Designing a minibinder against Bacillus cereus 3-dehydroquinate dehydratase

A phenylalanine projects from the last helix of the target, Bacillus cereus 3-dehydroquinate dehydratase. It marks a site made of helices, a strand edge and neighboring loops, which a 78-residue minibinder is modelled to cover.

Target sequence: MKKVLLVNGPNLNRLGVREVNVYGKGTLATLEADMKQEAEAMGVELECFQSNHEGAIIDRIHEAEDIYEGIILNPGAFTHYSYAIRDAIASISIPVIEVHISNIHQRESFRHESVTAAVCAGQIVGFGFYGYKLALFALMEKLREA

Starting binder: SLKAKSYNGKLVSSEEKDGKLYFEADIDGKIATFESDSSKGYEGKIFAAKANLDGKDYYALVKIKDDKVYVLVIEEIN

Co-folded model of the target and the binder:
Amino acid sequence: MKKVLLVNGPNLNRLGVREVNVYGKGTLATLEADMKQEAEAMGVELECFQSNHEGAIIDRIHEAEDIYEGIILNPGAFTHYSYAIRDAIASISIPVIEVHISNIHQRESFRHESVTAAVCAGQIVGFGFYGYKLALFALMEKLREA
Amino acid sequence: SLKAKSYNGKLVSSEEKDGKLYFEADIDGKIATFESDSSKGYEGKIFAAKANLDGKDYYALVKIKDDKVYVLVIEEIN
């Protein structure tokens, strides 16, 4: 049975509370529940992890290589400046699909750049919570190719 | 069970404008058009796009490599 890890980075535990007009009304709990249901329908075991701590995310990415077939990662703000997370992704052999809820191509130029995308197998931006479902499909397609 | 349909096509044109990627692909003699907010990773990497196929819009996963376009159509956008 294929196992997949969903990692949500800093402040994503505040979904549905802050910036609802940017991120929508859904919560982390509803996202995780919906994604586990979607994975179950595909015969996939999905485990969820959220942390505001860079080191915890790095450690979990390292551990994931021996446990999971792939990672769906929303690194939050770390997307734009965490070379440490970039290096963690580059150091493992399982595919990582990067996902973002919001439209990151607007306004501040630093939000348009991802330092992690280059070491990921793919990136999904601007589809809201549906983007996580797309990331799961992308990961399964990538694993089919292997 | 995954019910998505896959297609293979050939890249016809692409343009990056205002942080979005727009491209066209020839799929079995028909032109499909695509729009994506992803600014990175379209060469050899999988990304999501809004695809227009035969006048209908879909959520799609796309990979472009060496002018070949692989498309996995996920769900129609209503």

Nothing here was made or tested, and all structures and binding effects are predictions. Each mutant carries one swap in the binder and is compared with the parent, the best design so far.

1. Q: Binder G41 sits in a loop with no steady target contact. What does G41N do?

A: Predicted affinity increases, and the mutant becomes the parent. N41 has no steady contact either, although binder K50 now rests on target F127. The contacts offer no direct explanation.

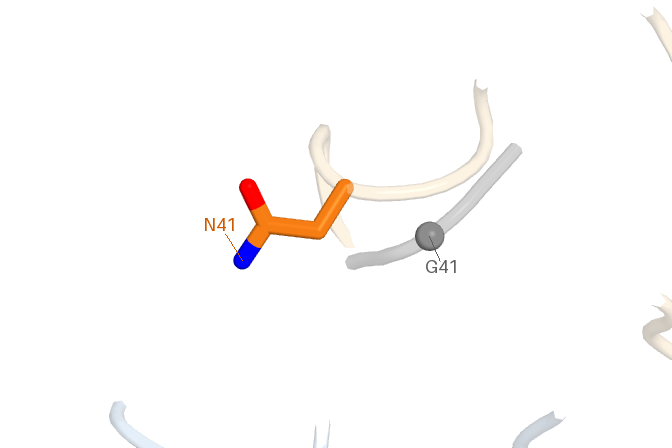
G41N, with no target residue near enough to draw; close-ups show the old side chain in gray, the new in orange and target residues in blue. Only one of the repeated predictions is pictured each time, with dashes for its possible hydrogen bonds; the text follows the consensus of the predictions, so the two can differ.

2. Q: On binder strand 4, I46 makes backbone hydrogen bonds with target A121 and Q123 and packs against A138 and K142. How does I46Q fare?

A: Predicted binding is much weaker. Q46 keeps only the Q123 backbone bond, and binder K63 and Y70 lose their partners, though binder A4 reaches target F137. A polar amide probably fills this spot poorly.

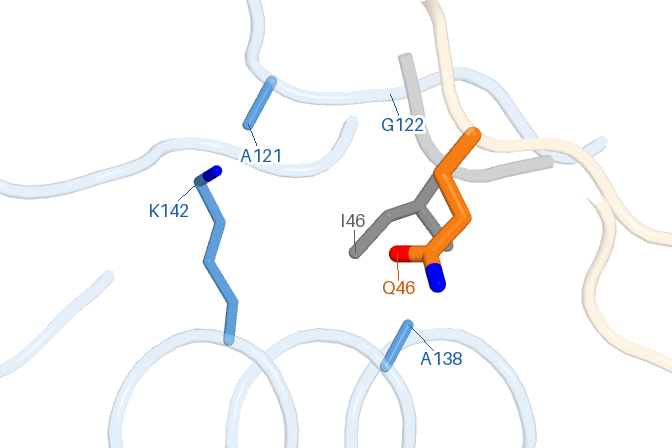
I46Q with target A121, G122, A138 and K142.

3. Q: K63, on binder strand 5, forms a salt bridge with target E145. What follows from K63A?

A: The swap is predicted to be severely damaging. The mutant has no reliable placement on the target, suggesting that the charge pair helps anchor it.

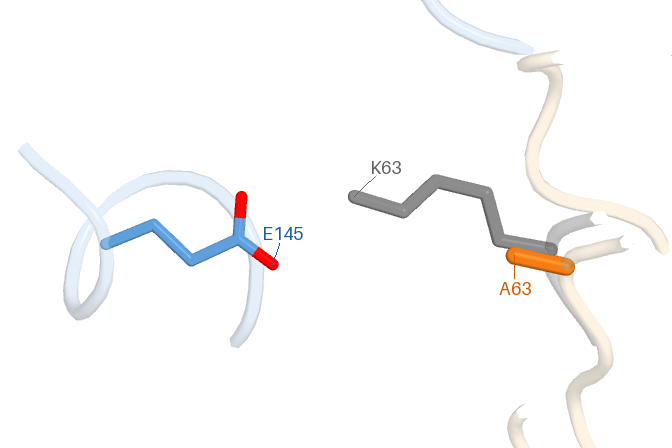
K63A with target E145.

4. Q: Y70, on binder strand 6, lies against target E141 and hydrogen-bonds to it. What about Y70K?

A: It is predicted to be tolerated, with no clear gain, so the parent stays. K70 forms a salt bridge with target E145, which may offset the lost E141 contacts.

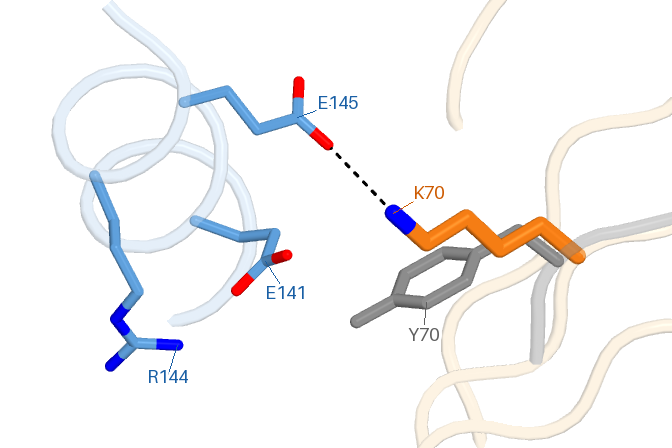
Y70K with target E141, R144 and E145.

5. Q: Binder A48, on strand 4, nestles against target I124 and F127. What happens with A48Y?

A: This mutant is a far poorer predicted binder, and its position on the target is uncertain. A space that suits a methyl group probably cannot take a phenol ring.

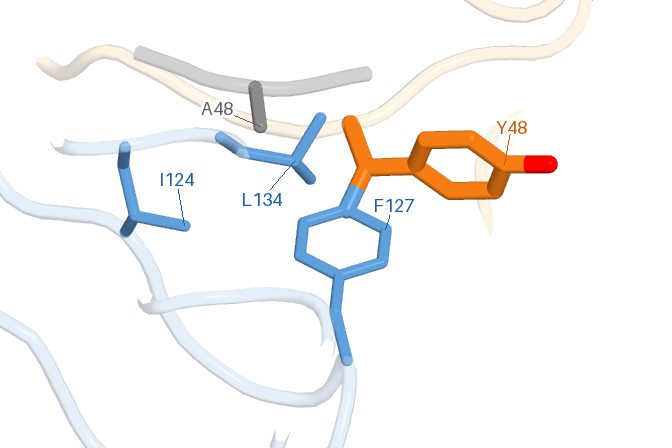
A48Y with target I124, F127 and L134.

6. Q: Binder I74, on strand 6, contacts target L134 and F137. How does I74F compare?

A: Predicted affinity decreases sharply, and no dependable complex emerges. Both side chains are hydrophobic, so the likely problem is the size and flat shape of the ring.

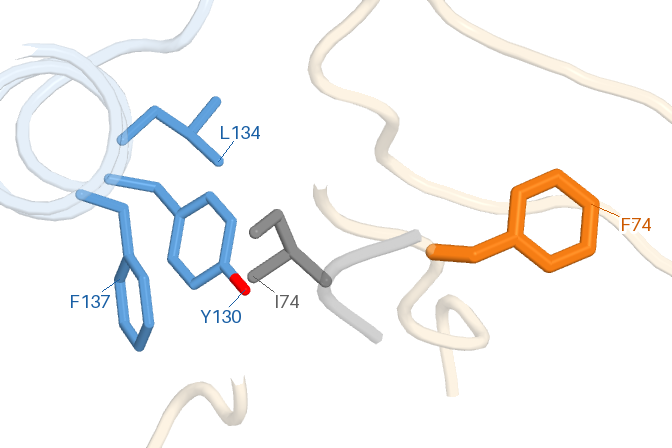
I74F with target Y130, L134 and F137.

7. Q: Next along that strand, binder E75 hydrogen-bonds to target Y130. What does the charge reversal E75K bring?

A: It is expected to reduce affinity greatly. K75 only grazes Y130. Lysine cannot accept a hydrogen bond as glutamate does, and nearby target K133 may repel it.

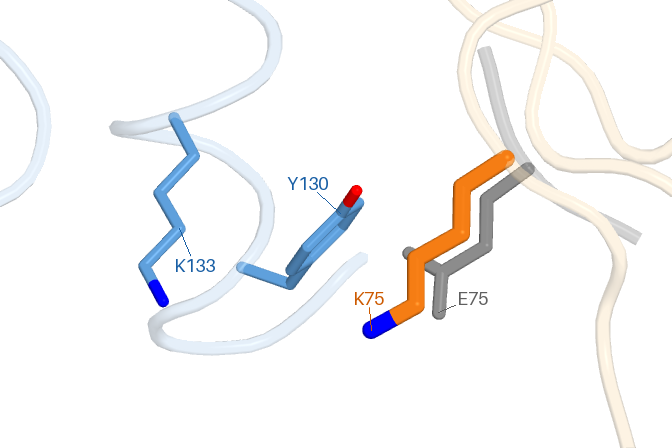
E75K with target Y130 and K133.

8. Q: Binder I46 pairs with the target's strand edge while its side chain meets target A138 and K142. What is the effect of I46A?

A: Predicted binding is far weaker, with no trustworthy pose. Alanine and glutamine both retain the backbone groups, so this position seems to need substantial nonpolar bulk as well.

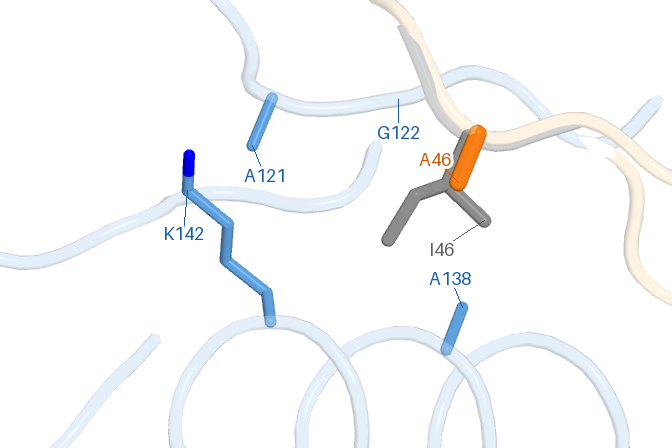
I46A, overlaid on the parent's pose, with target A121, G122, A138 and K142.

9. Q: Binder loop residue D37 hydrogen-bonds to target N103 and packs against N103 and V125. What does D37N change?

A: The swap is predicted to be advantageous and is carried forward. N37 keeps those contacts and adds hydrogen bonds to the backbone of target V125 and G126. Unlike aspartate, its amide can donate to backbone carbonyls, which likely explains the gain.

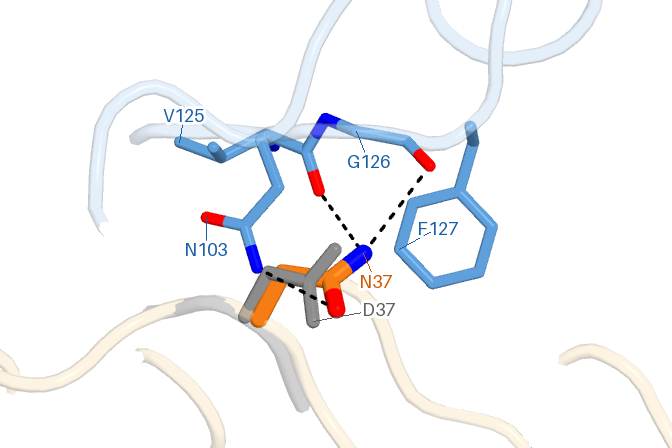
D37N with target N103, V125, G126 and F127.

10. Q: Binder L2, in the N-terminal loop, has no steady target contact in this parent. How does L2I do?

A: Predicted affinity is essentially unchanged, and the parent is kept. I2 reaches target F137 and binder S38 engages target H105, but binder N37 loses its bond to G126. These shifts may cancel.

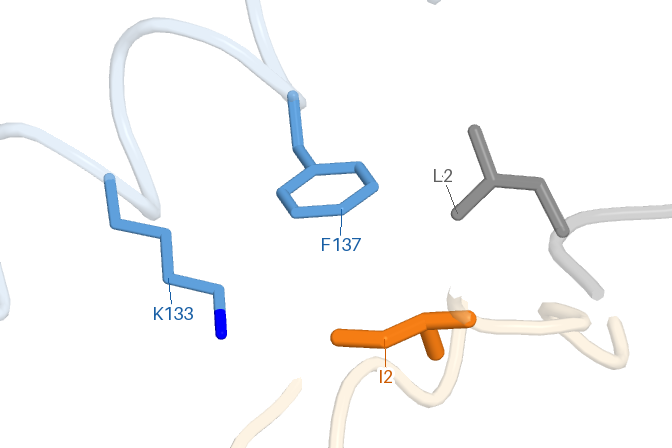
L2I with target K133 and F137, the parent overlaid on the mutant's pose.

11. Q: Binder S39, in a loop, just brushes target H105. What comes of S39V?

A: This mutant is a better predicted binder and takes over as parent. V39 packs against H105, probably because its branched nonpolar side chain covers more of the ring. Binder S38 also bonds to the target Q123 backbone, and binder N41 meets target A117.

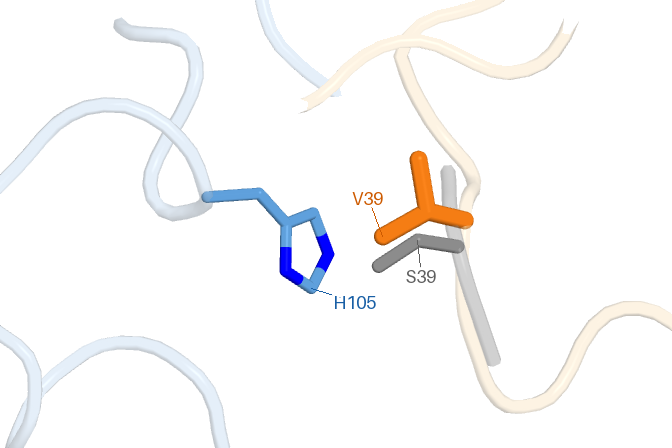
S39V with target H105.

12. Q: F47, on binder strand 4, makes only glancing contact with target Q123 and I124. What does F47L do?

A: Predicted affinity decreases. L47 skims only Q123, and binder N37 loses its bond to target G126. The ring may support the binder's local shape, though the contacts say little.

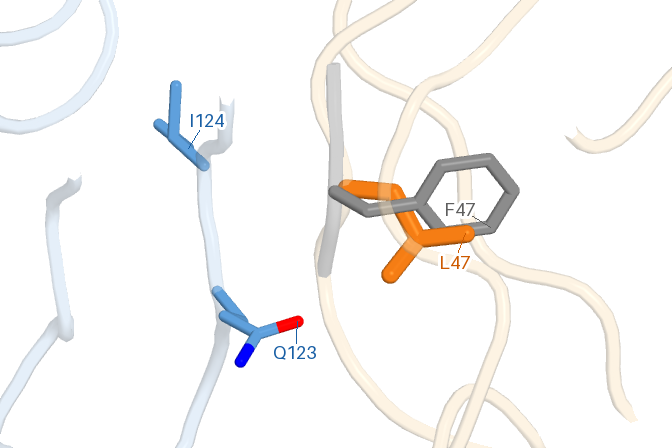
F47L with target Q123 and I124.

13. Q: Binder loop residue N41 now rests on target A117. How does N41W fare?

A: Predicted binding stays about level, so N41 remains. W41 finds no steady partner. Binder Y42 picks up target A117 and A118, perhaps compensating, while binder I46 loses target K142.

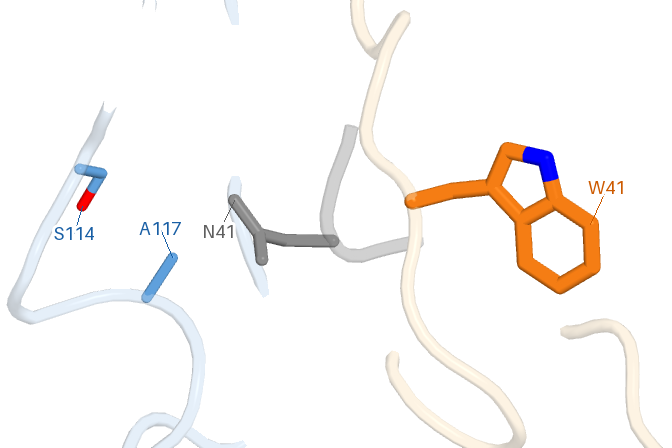
N41W with target S114 and A117.

14. Q: What if binder F47, with its light touch on target Q123 and I124, undergoes the swap F47E?

A: The change is predicted to be damaging. E47 hardly meets Q123, and binder K40 slips off target H105. With leucine also falling short, loss of the ring is a likelier cause than charge alone.

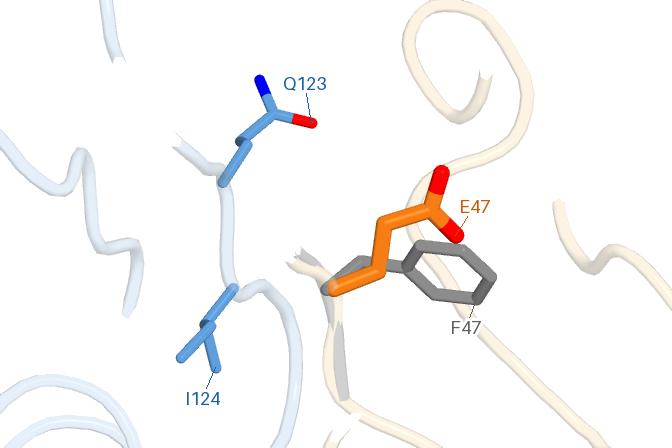
F47E with target Q123 and I124.

15. Q: Binder V39 packs against target H105. What is the result of V39A?

A: It is expected to reduce affinity. A39 scarcely reaches H105, and binder K40, N41 and K45 each lose a packing contact. Like serine, alanine appears too small to seat this loop.

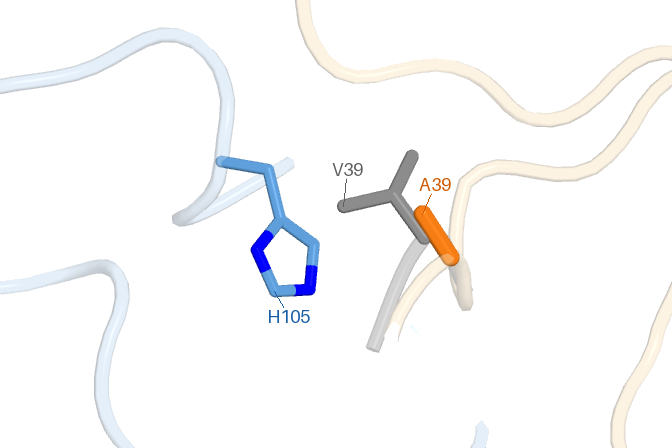
V39A with target H105.

16. Q: L61, on binder strand 5, lies against target F137 and A138. How does L61E turn out?

A: Predicted binding is much weaker, and the complex cannot be modelled with confidence. Burying a carboxylate against this nonpolar helix face is probably too costly.

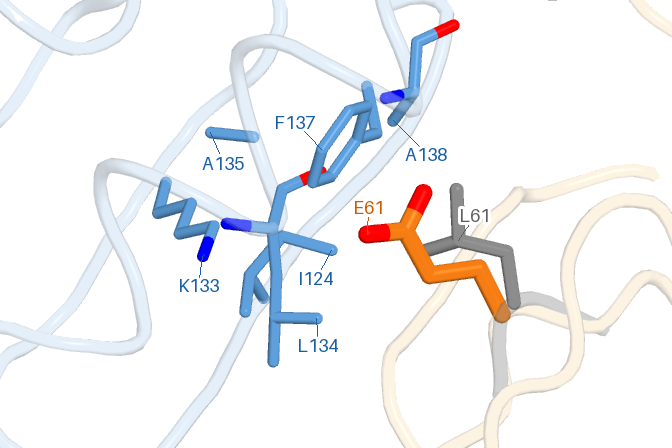
L61E, overlaid on the parent's pose, with target I124, L134, F137 and A138.

17. Q: Binder loop residue S38 hydrogen-bonds to the backbone of target Q123. What happens with S38L?

A: The mutant is a poorer predicted binder. L38 packs on target H105 and bonds to it through its own backbone, but the Q123 bond disappears, and binder N41 and K45 lose target A117 and A118, respectively. The larger side chain may shift the loop.

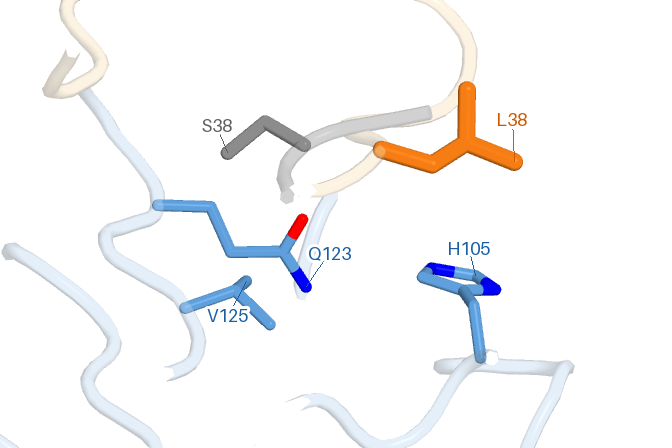
S38L with target H105, Q123 and V125.

18. Q: Binder N37 hydrogen-bonds to target N103 and the backbone of V125 and G126. What does N37D do in this parent?

A: Predicted affinity decreases steeply. D37 keeps the N103 bond but neither backbone bond. Binder K45 loses target A118 and binder Y70 loses target E141, though binder L61 gains target L134. This again points to the value of a hydrogen-bond donor here.

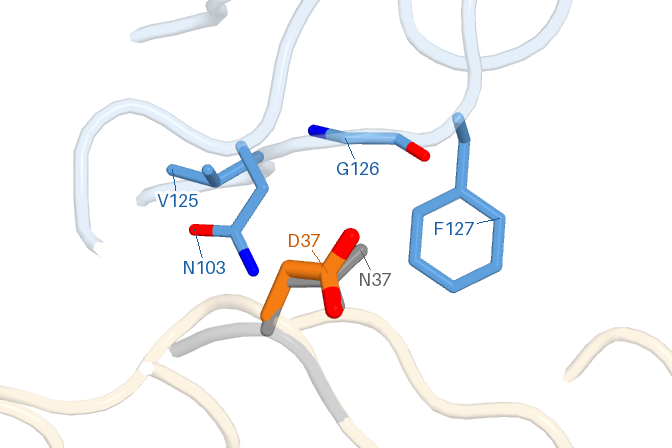
N37D with target N103, V125, G126 and F127.

The best design overall is mutant 11, which combines G41N, D37N and S39V. It is a far better predicted binder than the starting design, and its interface is modelled with confidence.

Final binder: SLKAKSYNGKLVSSEEKDGKLYFEADIDGKIATFESNSVKNYEGKIFAAKANLDGKDYYALVKIKDDKVYVLVIEEIN

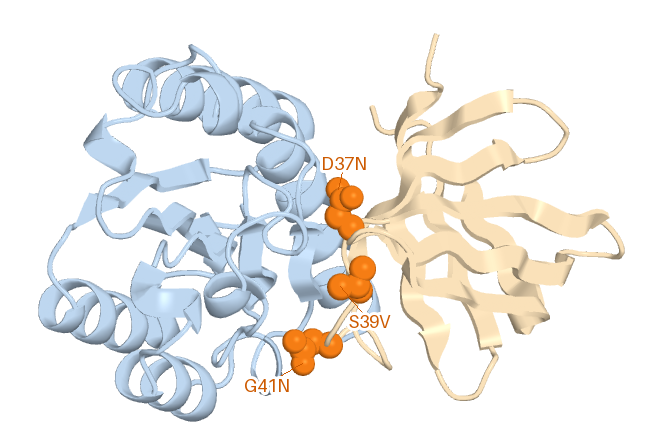
The final complex, with the target in pale blue, the binder in pale orange and side chains that differ from the start as orange spheres.

What does this target want? The predictions favor a closely fitted nonpolar center. Binder I46 pairs with the target's strand edge and packs toward A138, small A48 fits against target I124 and F127, and aliphatic L61 and I74 cover the helix around target F137. They disfavor a small or polar residue at 46, large rings at 48 and 74, and an acid at 61.

At the rim, they favor a positive binder residue at 63 for target E145, and glutamate at 75, which in the final model pairs with target Y130 and K133. Binder position 70 accepts tyrosine or lysine, and position 2 leucine or isoleucine.

In the binder's loop, predicted binding is best with an amide at 37 for the target backbone, serine at 38, valine at 39 against target H105, and asparagine or tryptophan rather than glycine at 41. Aspartate at 37, leucine at 38 and smaller residues at 39 are disfavored, and so is replacing binder F47 with leucine or glutamate, despite how little it touches the target.